One aspartate stands out in this site: it meets two binder side chains at once, taking a hydrogen bond from a tyrosine and forming a salt bridge with an arginine. It belongs to the target, a four helix bundle protein from Bacteroidota, and the binder is a nanobody of 113 residues. All structures and outcomes here are computed predictions, and none has been tested by experiment.

Target sequence: MVLIEKAIMQDFRKLMVWQKAHQLVLEVYRVSNRFPKEEVYGLTNQLRRASVSIPANIAEGCGKYSDKDIANYFQISLGSLHETEYYFLLCKELGYLTPEEHASLQAVLQAIKAMLIRLIQKVRQAS

Starting nanobody: DVQLQASGGGSVQAGGSLRLSCVASQNIANIIYLGWYRQVPGSQRERVALILGGATMYAGSVEGRFTISRDNAKNSIYLQMNNLKPEDSAVYYCRAIDDGDYWGQGTQVTVSS

Here is the predicted structure of the unmutated complex.
């Protein structure tokens, strides 16, 4: 039982898109530690939840067998990515992120987006 | 255009092993979707194993018995089939999806009880 769970987790860890998404989450937690305390139950919480959902849904998709199910979970991840993109913009315009911090986060997010879109396209093409 | 050449099929007794190979005409390192399918006469092809961006996935009927892998240096995809059963008898096809959708010619696997 443990060996099967370990093997599944190992498979998604080999995905470059998951690795980049995981690193993005770590960076989101790092930068949002400095957000105003008023946002702890607001924008900080919402940004963190959206960003965590990106790699979480990629990992979930890797545990599915059908192309349709794989694509559905990757699509959910892409939705969470778009939500995170909005929060990056909002945090910049509120002054919680510097323009430089926003540009750095946005560049990583765009790379993840491109990889996710390609994965979804190939899986759906196979259906 | 990617051309795929499948080989390694043959006849084996139940419980035996076979290793299928699929050699691509060009570099497969950037190909995201690489799979093995099988077809029994009168049925549609079914996917049995997939490499998707480095992650591997298997049909439930072969999980734990089959292993898909690739060797980018040899432009090759493999299917290691262990503990073979008569119901694994089929023509096996490799598939690559890049700009186009490419299939190998197939290799016959026959498992005797």
């Amino acid at each position: 039982m443990v060996l099967i769970e370990k093997a599944i987790m190992q498979d998604f860890r080999k995905l470059m898109v998951w690795q980049k998404a995981h690193q993005l989450v770590l960076e989101v937690y790092r930068v949002s530690n400095r957000f105003p305390k008023e946002e702890v139950y607001g924008l900080t919480n919402q940004l963190r939840r959206a960003s965590v959902s990106i790699p979480a849904n990629i990992a979930e998709g890797c545990g599915k067998y059908s192309d349709k199910d794989i694509a559905n979970y990757f699509q959910i991840s892409l939705g969470s990515l778009h939500e995170t993109e909005y929060y990056f913009l909002l945090c910049k315009e509120l002054g919680y992120l510097t323009p430089e911090e926003h540009a750095s986060l946005q560049a990583v997010l765009q790379a993840i987006k491109a990889m996710l879109i390609r994965l979804i396209q190939k899986v759906r093409q196979a259906s | 255009d990617v051309q795929l050449q499948a080989s390694g099929g043959g006849s084996v007794q139940a419980g035996g092993s076979l290793r299928l190979s699929c050699v691509a005409s060009q570099n497969i390192a950037n190909i995201i979707y690489l799979g093995w399918y099988r077809q029994v006469p009168g049925s549609q092809r079914e996917r049995v194993a997939l490499i998707l961006g480095g992650a591997t996935m298997y049909a439930g009927s072969v999980e734990g018995r089959f292993t898909i892998s690739r060797d980018n240096a040899k432009n090759s995809i493999y299917l290691q089939m262990n503990n073979l059963k008569p119901e694994d008898s089929a023509v096996y096809y490799c598939r690559a999806i890049d700009d186009g959708d490419y299939w190998g010619q197939g290799t016959q696997v026959t498992v005797s009880s």

Numbering is sequential along each chain and follows no antibody scheme. The aspartate is target Asp67, and its partners are Tyr33 in CDR1 and framework Arg47. In CDR2, Leu52 rests against target Phe74, Leu119 and Val123, while CDR3 lies along target Lys122, Gln125 and Ala126. Every edit is to the binder, and each variant is compared with the current lead, initially the starting design.

## Variant 1: positions 32 and 54

Threonine in place of Ile32 (CDR1), with serine in place of Gly54 (CDR2), gives much poorer predicted binding. Ile32 rests against target Arg118, and Gly54 grazes target Lys14 and Leu15. The variant has no reliable placement on the target. Threonine offers less nonpolar surface than isoleucine, but either edit could be responsible.

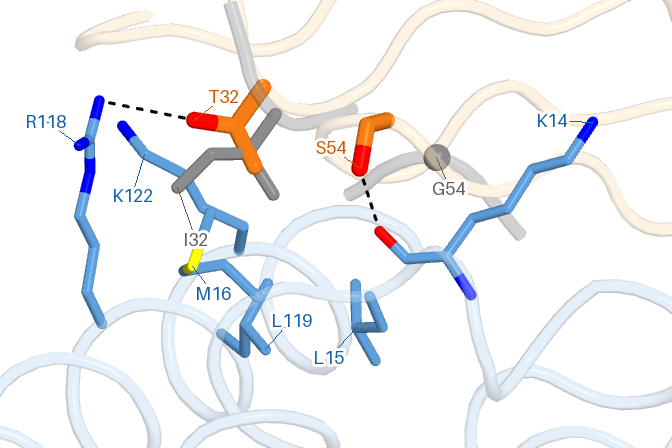
Threonine replaces Ile32 and serine replaces Gly54 near target Arg118, Lys14 and Leu15, with old side chains gray, new ones orange and target residues blue. Here and below, any dashes link polar atoms that lie close in one sampled model; the description keeps to bonds found in a majority of the models.

## Variant 2: positions 54 and 56

Asparagine in place of Gly54 and arginine in place of Thr56, both in CDR2, are expected to weaken the complex greatly. In the current lead, Thr56 hydrogen bonds to target Asp11. Arginine might seem a natural partner for that acid, yet no dependable pose emerges, so the contacts cannot explain the loss.

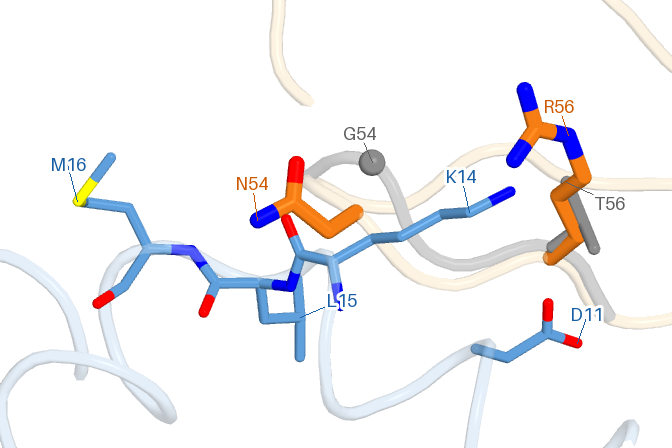
Asparagine 54 and arginine 56, laid onto the earlier pose, beside target Asp11, Lys14, Leu15 and Met16.

## Variant 3: positions 56, 58, 100 and 101

CDR2 takes serine in place of Thr56 and aspartate in place of Tyr58, while CDR3 takes alanine in place of Gly100 and tyrosine in place of Asp101. The predicted effect on target engagement is a large reduction. Apart from Thr56, the old residues only brush the target, at Tyr65 or Gln125. With four edits and an uncertain pose, the cause stays open.

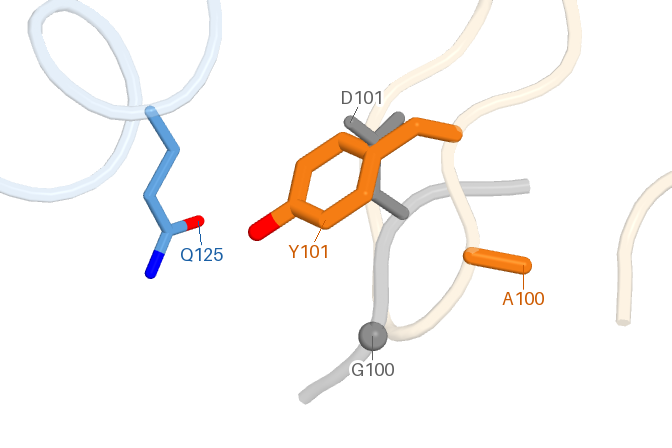
Alanine replaces Gly100 and tyrosine replaces Asp101 near target Gln125.

## Variant 4: positions 50 and 99

With proline in place of Leu50 (CDR2) and glutamate in place of Asp99 (CDR3), computed affinity is far lower. Leu50 lightly touches target Asp67 and Ile70, and Asp99 skims target Lys122 and Gln125. The variant finds no trustworthy pose. Proline lacks a backbone NH and may distort the strand leading into CDR2, though it is not tested alone.

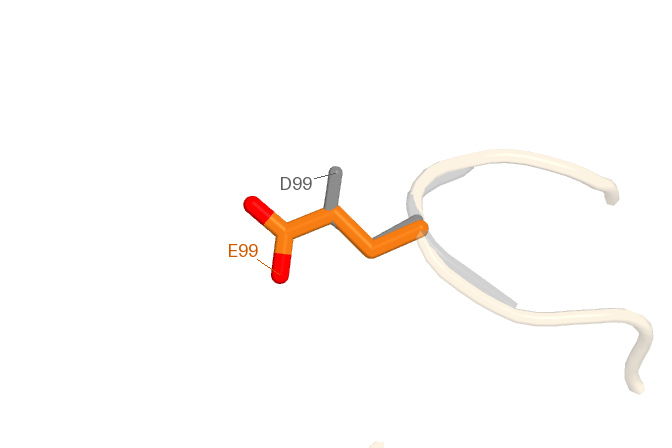
Glutamate in place of Asp99, laid onto the earlier pose, with no target residue near enough to draw.

## Variant 5: positions 32, 53, 54 and 99

Introducing leucine in place of Ile32, aspartate in place of Gly53, and asparagine in place of both Gly54 and Asp99 improves the modelled grip on the target. Leu32 keeps the contact with target Arg118 and also reaches Leu119 and Lys122, whose long aliphatic portions suit a nonpolar neighbour. Where the two CDR2 glycines made only glancing contact, Asp53 lies against target Leu15 and hydrogen bonds to the Met16 backbone, and Asn54 rests on target Lys14. Asn99 stays peripheral. The credit is shared, and all four edits enter the current lead.

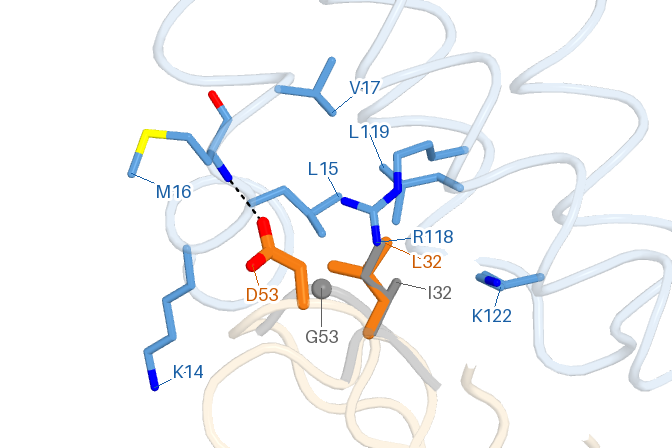
Leucine 32 and aspartate 53 replace isoleucine and glycine, with target Leu15, Met16, Arg118, Leu119 and Lys122.

## Variant 6: positions 32 and 95

Isoleucine in place of Leu32, with lysine in place of Arg95 (CDR3), gives much poorer predicted binding. Arg95 lies against target Ala126 and hydrogen bonds to its backbone. Lysine keeps the charge but has less reach and fewer hydrogen bond donors. The variant's placement is unreliable, and since the starting design accommodates Ile32, the lysine is the likelier cause.

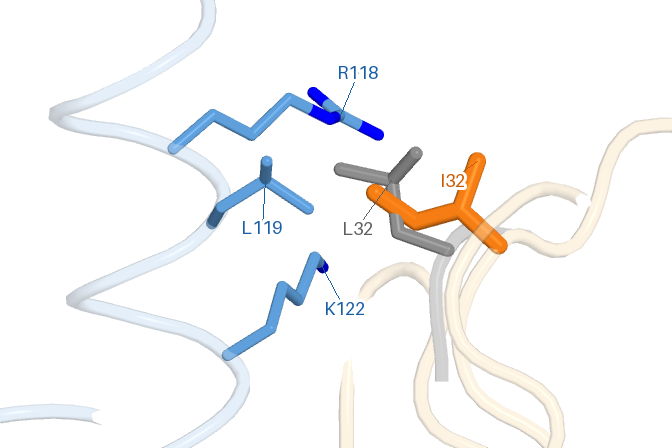
Isoleucine replaces Leu32 beside target Arg118, Leu119 and Lys122.

## Variant 7: positions 58 and 59

Asparagine in place of Tyr58 and serine in place of Ala59, both in CDR2, are expected to strengthen the complex. Both positions just graze target Tyr65 before and after, so the contacts do not explain the gain. The current lead takes both edits.

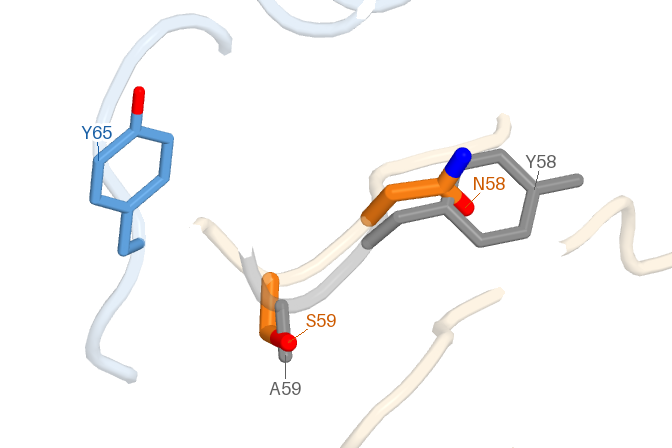
Asparagine replaces Tyr58 and serine replaces Ala59 near target Tyr65.

## Variant 8: positions 33 and 50

With methionine in place of Tyr33 and phenylalanine in place of Leu50, predicted engagement is greatly reduced. In the current lead, Tyr33 hydrogen bonds to target Asp67 and packs against it, Lys122, Val123 and Ala126. Methionine keeps only the Ala126 contact, and binder Arg47 loses its hydrogen bond to the target Tyr65 backbone. Phe50 gains packing against target Ile70, apparently too little to compensate.

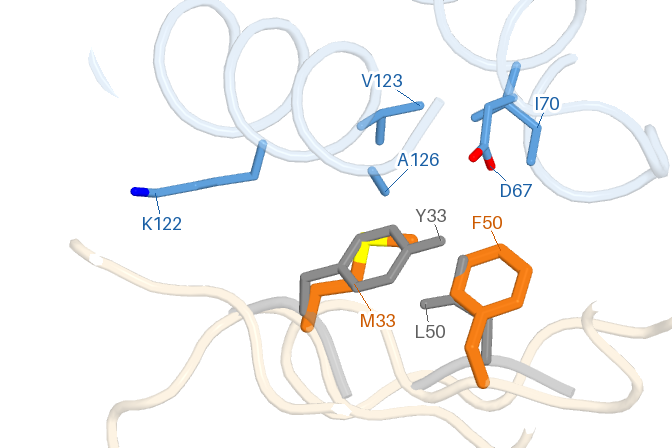
Methionine 33 and phenylalanine 50 replace tyrosine and leucine among target Asp67, Ile70, Lys122, Val123 and Ala126.

## Variant 9: positions 33 and 100

Once the binder has phenylalanine in place of Tyr33 and glutamate in place of Gly100, computed affinity is far lower. Phe33 still meets target Lys122 and Ala126 but has no hydroxyl for Asp67. The pose shifts: binder Met57 gains contact with target Gln10, but Arg47 loses its bond to target Tyr65, and Ala55 and Thr56 lose their contacts with target Asp11. Position 100 remains marginal, which suggests, without proving it, that the hydroxyl helps hold the binder in register.

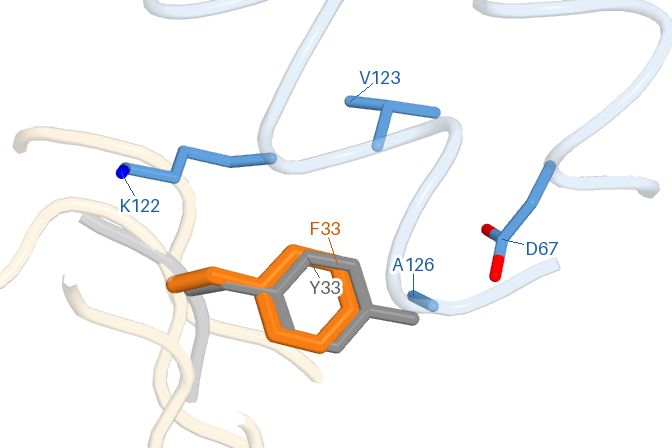
Phenylalanine replaces Tyr33 beside target Asp67, Lys122, Val123 and Ala126.

## Variant 10: positions 54 and 101

Adding tryptophan in place of Asn54 and tyrosine in place of Asp101 greatly loosens the modelled grip. Asn54 rests on target Lys14, and Asp101 brushes target Gln125. Two large rings may be hard to fit here, but without a credible pose that is conjecture.

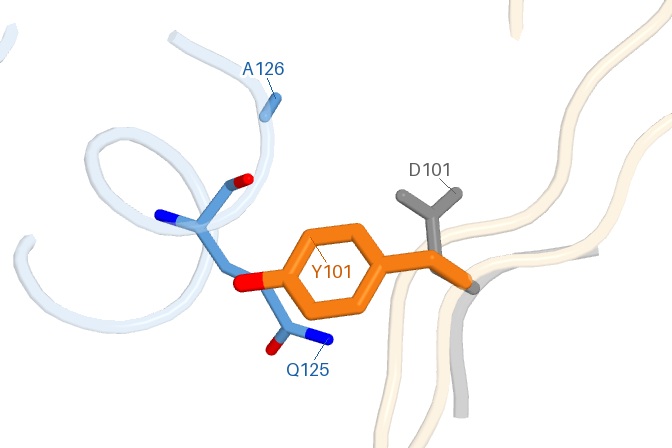
Tyrosine in place of Asp101, laid onto the earlier pose, near target Gln125 and Ala126.

## Variant 11: positions 33 and 50

Arginine in place of Tyr33, with proline in place of Leu50, gives much poorer predicted binding. Arginine could in principle pair with target Asp67, but it would replace a well packed ring with a charge near target Lys122. No reliable pose forms, and the proline, also present in variant 4, may account for that by itself.

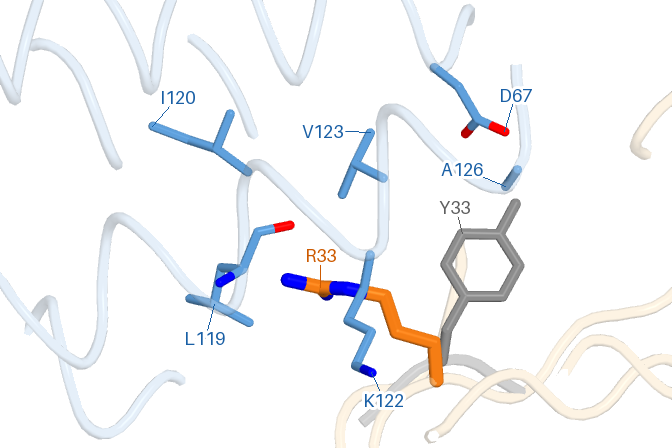
Arginine in place of Tyr33, laid onto the earlier pose, among target Asp67, Lys122, Val123 and Ala126.

## Variant 12: positions 32 and 54

Isoleucine in place of Leu32 and aspartate in place of Asn54 are expected to weaken the complex. Ile32 touches target Arg118 and Lys122 but misses Leu119, perhaps because it branches closer to the backbone. Asp54 rests on target Lys14 as asparagine does, and its charge yields no salt bridge. The lost leucine contact is a plausible cause, though not an isolated one.

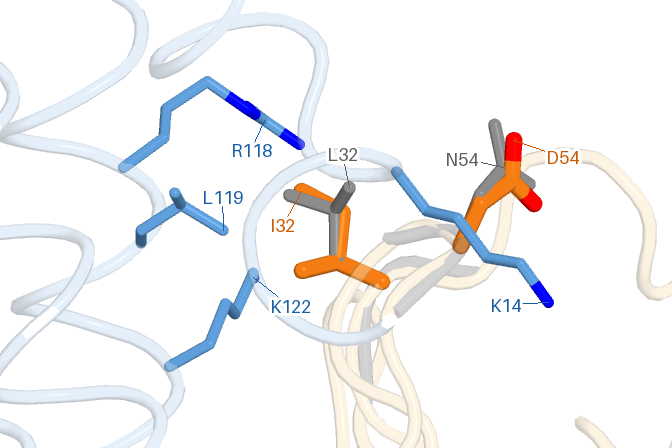
Isoleucine replaces Leu32 and aspartate replaces Asn54, with target Lys14, Arg118, Leu119 and Lys122.

## Variant 13: positions 32 and 98

For tyrosine in place of Leu32 and serine in place of Asp98 (CDR3), predicted engagement is sharply reduced. Asp98 hydrogen bonds to target Lys122 through its backbone, which serine could also do. Tyrosine may be too bulky for the space leucine fills, or the acid may matter near the lysine; the pose is too uncertain to tell.

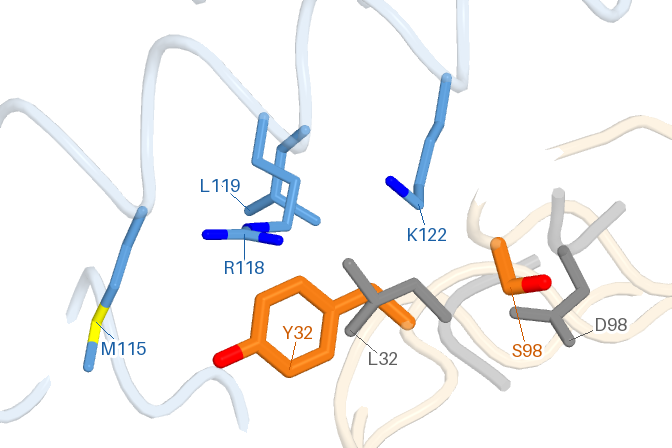
Tyrosine replaces Leu32 and serine replaces Asp98 near target Met115, Arg118, Leu119 and Lys122.

## Variant 14: positions 52 and 54

With valine in place of Leu52 and glutamate in place of Asn54, computed affinity is far lower. Leu52 fills the hydrophobic patch of target Phe74, Leu119 and Val123, and the shorter valine may not span it. The variant lacks a dependable placement, so the glutamate cannot be ruled out.

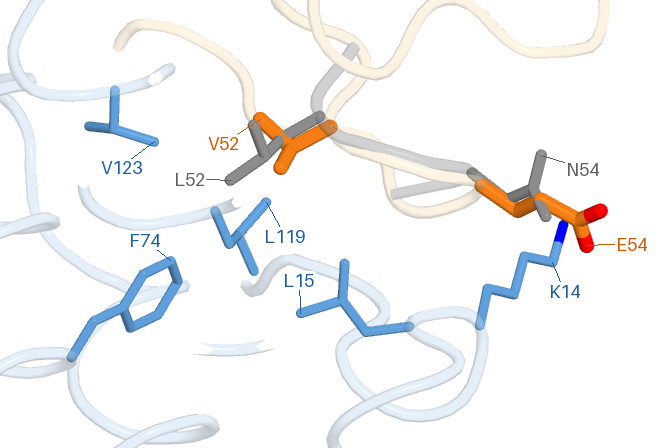
Valine 52 and glutamate 54 replace leucine and asparagine, with target Lys14, Leu15, Phe74, Leu119 and Val123.

## Variant 15: positions 52 and 95

Bringing in tyrosine in place of Leu52 and glutamine in place of Arg95 greatly loosens the modelled grip. The binder adopts a different pose. Tyr52 leaves the hydrophobic patch for target Gln110 and Lys113, and Gln95 has no consistent target contact. Disturbing two anchors at once probably costs the original orientation.

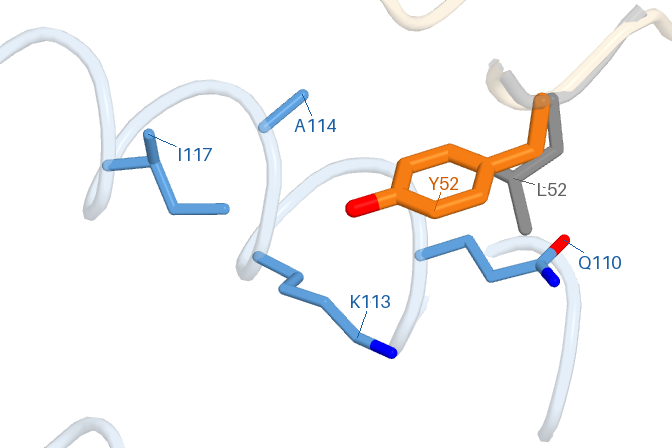
Tyrosine in place of Leu52, with the old binder laid onto the new pose, near target Gln110, Lys113, Ala114 and Ile117.

## Variant 16: positions 53, 54, 56 and 58

Glycine in place of Asp53, aspartate in place of Asn54, glutamate in place of Thr56 and tyrosine in place of Asn58 give much poorer predicted binding. Glycine removes the side chain lying against target Leu15, and glutamate would put an acid near target Asp11. Either may hurt, but there is no trustworthy pose to confirm it.

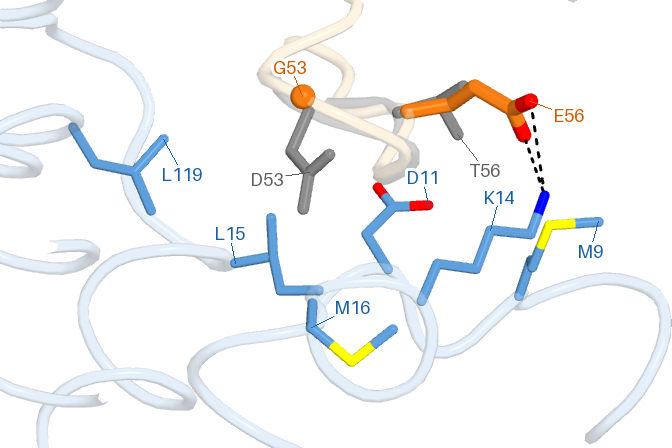
Glycine replaces Asp53 and glutamate replaces Thr56 near target Asp11, Lys14, Leu15 and Met16.

## Variant 17: positions 56 and 58

Arginine in place of Thr56 and tyrosine in place of Asn58 are expected to strengthen the complex. Arg56 gives up the hydrogen bond to target Asp11 and sits near the like charge of target Lys14, and binder Ala55 also loses touch with Asp11. In return, Tyr58 packs against target Met9, and framework Glu63 now hydrogen bonds to and rests on target Tyr65. These gains seem to outweigh the losses, and both edits join the current lead. Arg56 also appears in variant 2, so its value probably depends on its neighbours.

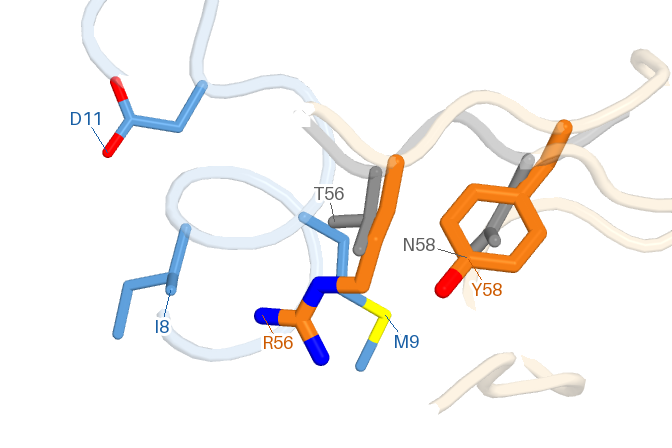
Arginine replaces Thr56 and tyrosine replaces Asn58 beside target Ile8, Met9 and Asp11.

## Variant 18: positions 56 and 97

With threonine in place of Arg56 and valine in place of Ile97 (CDR3), predicted engagement is greatly reduced. Val97 keeps isoleucine's contacts with target Gln125 and Ala126. Thr56, however, only grazes target Asp11, and binder Glu63 loses its hold on target Tyr65. Arg56 may therefore support that contact indirectly, although the smaller valine could contribute to the loss.

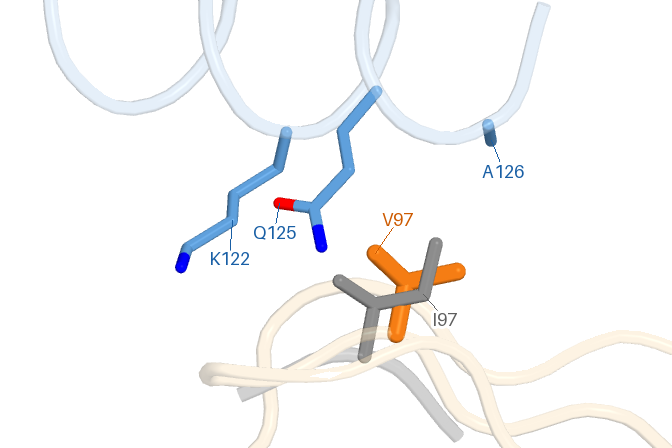
Valine replaces Ile97 beside target Lys122, Gln125 and Ala126.

## Variant 19: positions 52, 59, 97 and 100

Once the binder has methionine in place of Leu52, leucine in place of Ser59, tryptophan in place of Ile97 and histidine in place of Gly100, computed affinity is far lower. Positions 52 and 97 both pack against the target in the current lead, and a flexible chain or a large ring may fit poorly there. The placement is unreliable, and no single edit can be blamed.

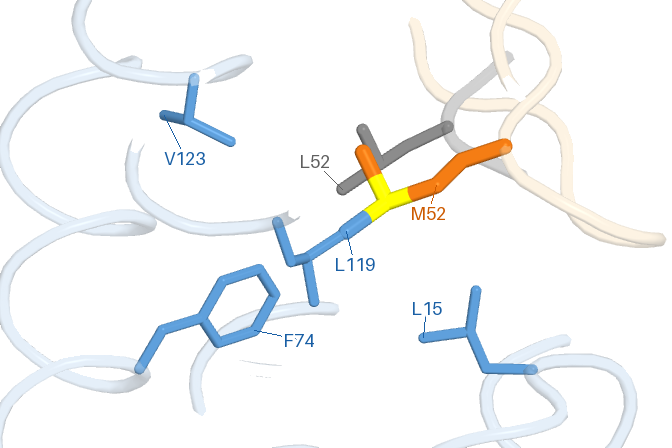
Methionine replaces Leu52 among target Leu15, Phe74, Leu119 and Val123.

## The final design

Variant 17 is the best overall, with a confidently modelled interface and far better predicted binding than the start. It carries Leu32, Asp53, Asn54, Arg56, Ser59 and Asn99, with the original Tyr58 restored.

Final sequence: DVQLQASGGGSVQAGGSLRLSCVASQNIANILYLGWYRQVPGSQRERVALILDNARMYSGSVEGRFTISRDNAKNSIYLQMNNLKPEDSAVYYCRAIDNGDYWGQGTQVTVSS

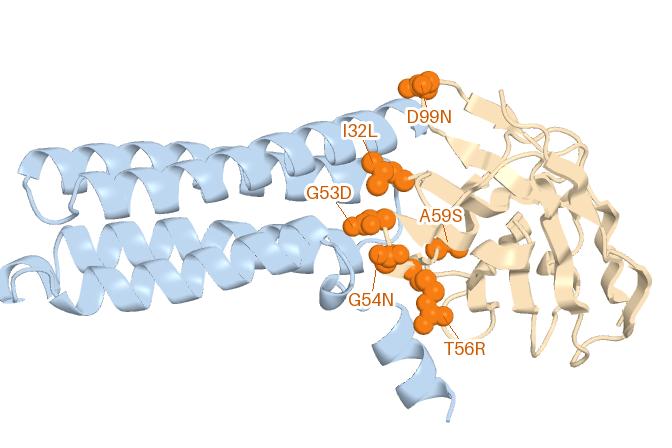
The final complex, with the target pale blue, the binder pale orange and side chains that differ from the start as orange spheres.

## What the target wants

The predictions favor tyrosine at binder position 33 and arginine at 47 to hold target Asp67. They favor leucine at 52 for the patch of target Phe74, Leu119 and Val123, and leucine at 32 to reach target Leu119 between Arg118 and Lys122. In CDR3, Arg95 supplies a hydrogen bond donor to the target Ala126 backbone, Ile97 supplies nonpolar packing, and the Asp98 backbone engages target Lys122.

Along CDR2, they favor the compact polar Asp53 and Asn54 against target Lys14 to Met16, and nonpolar Met57 against target Cys62 and Ile70. Arg56 and Tyr58 are favored as a pair in this setting, where the ring meets target Met9 and binder Glu63 hydrogen bonds to target Gln10 and Tyr65.

The predictions disfavor replacing Tyr33, Leu52 or Arg95, even conservatively, as well as proline at 50 and large rings at 32, 54, 97 or 101. Every variant combines edits, so these cautions are firmer for the combinations than for any one residue.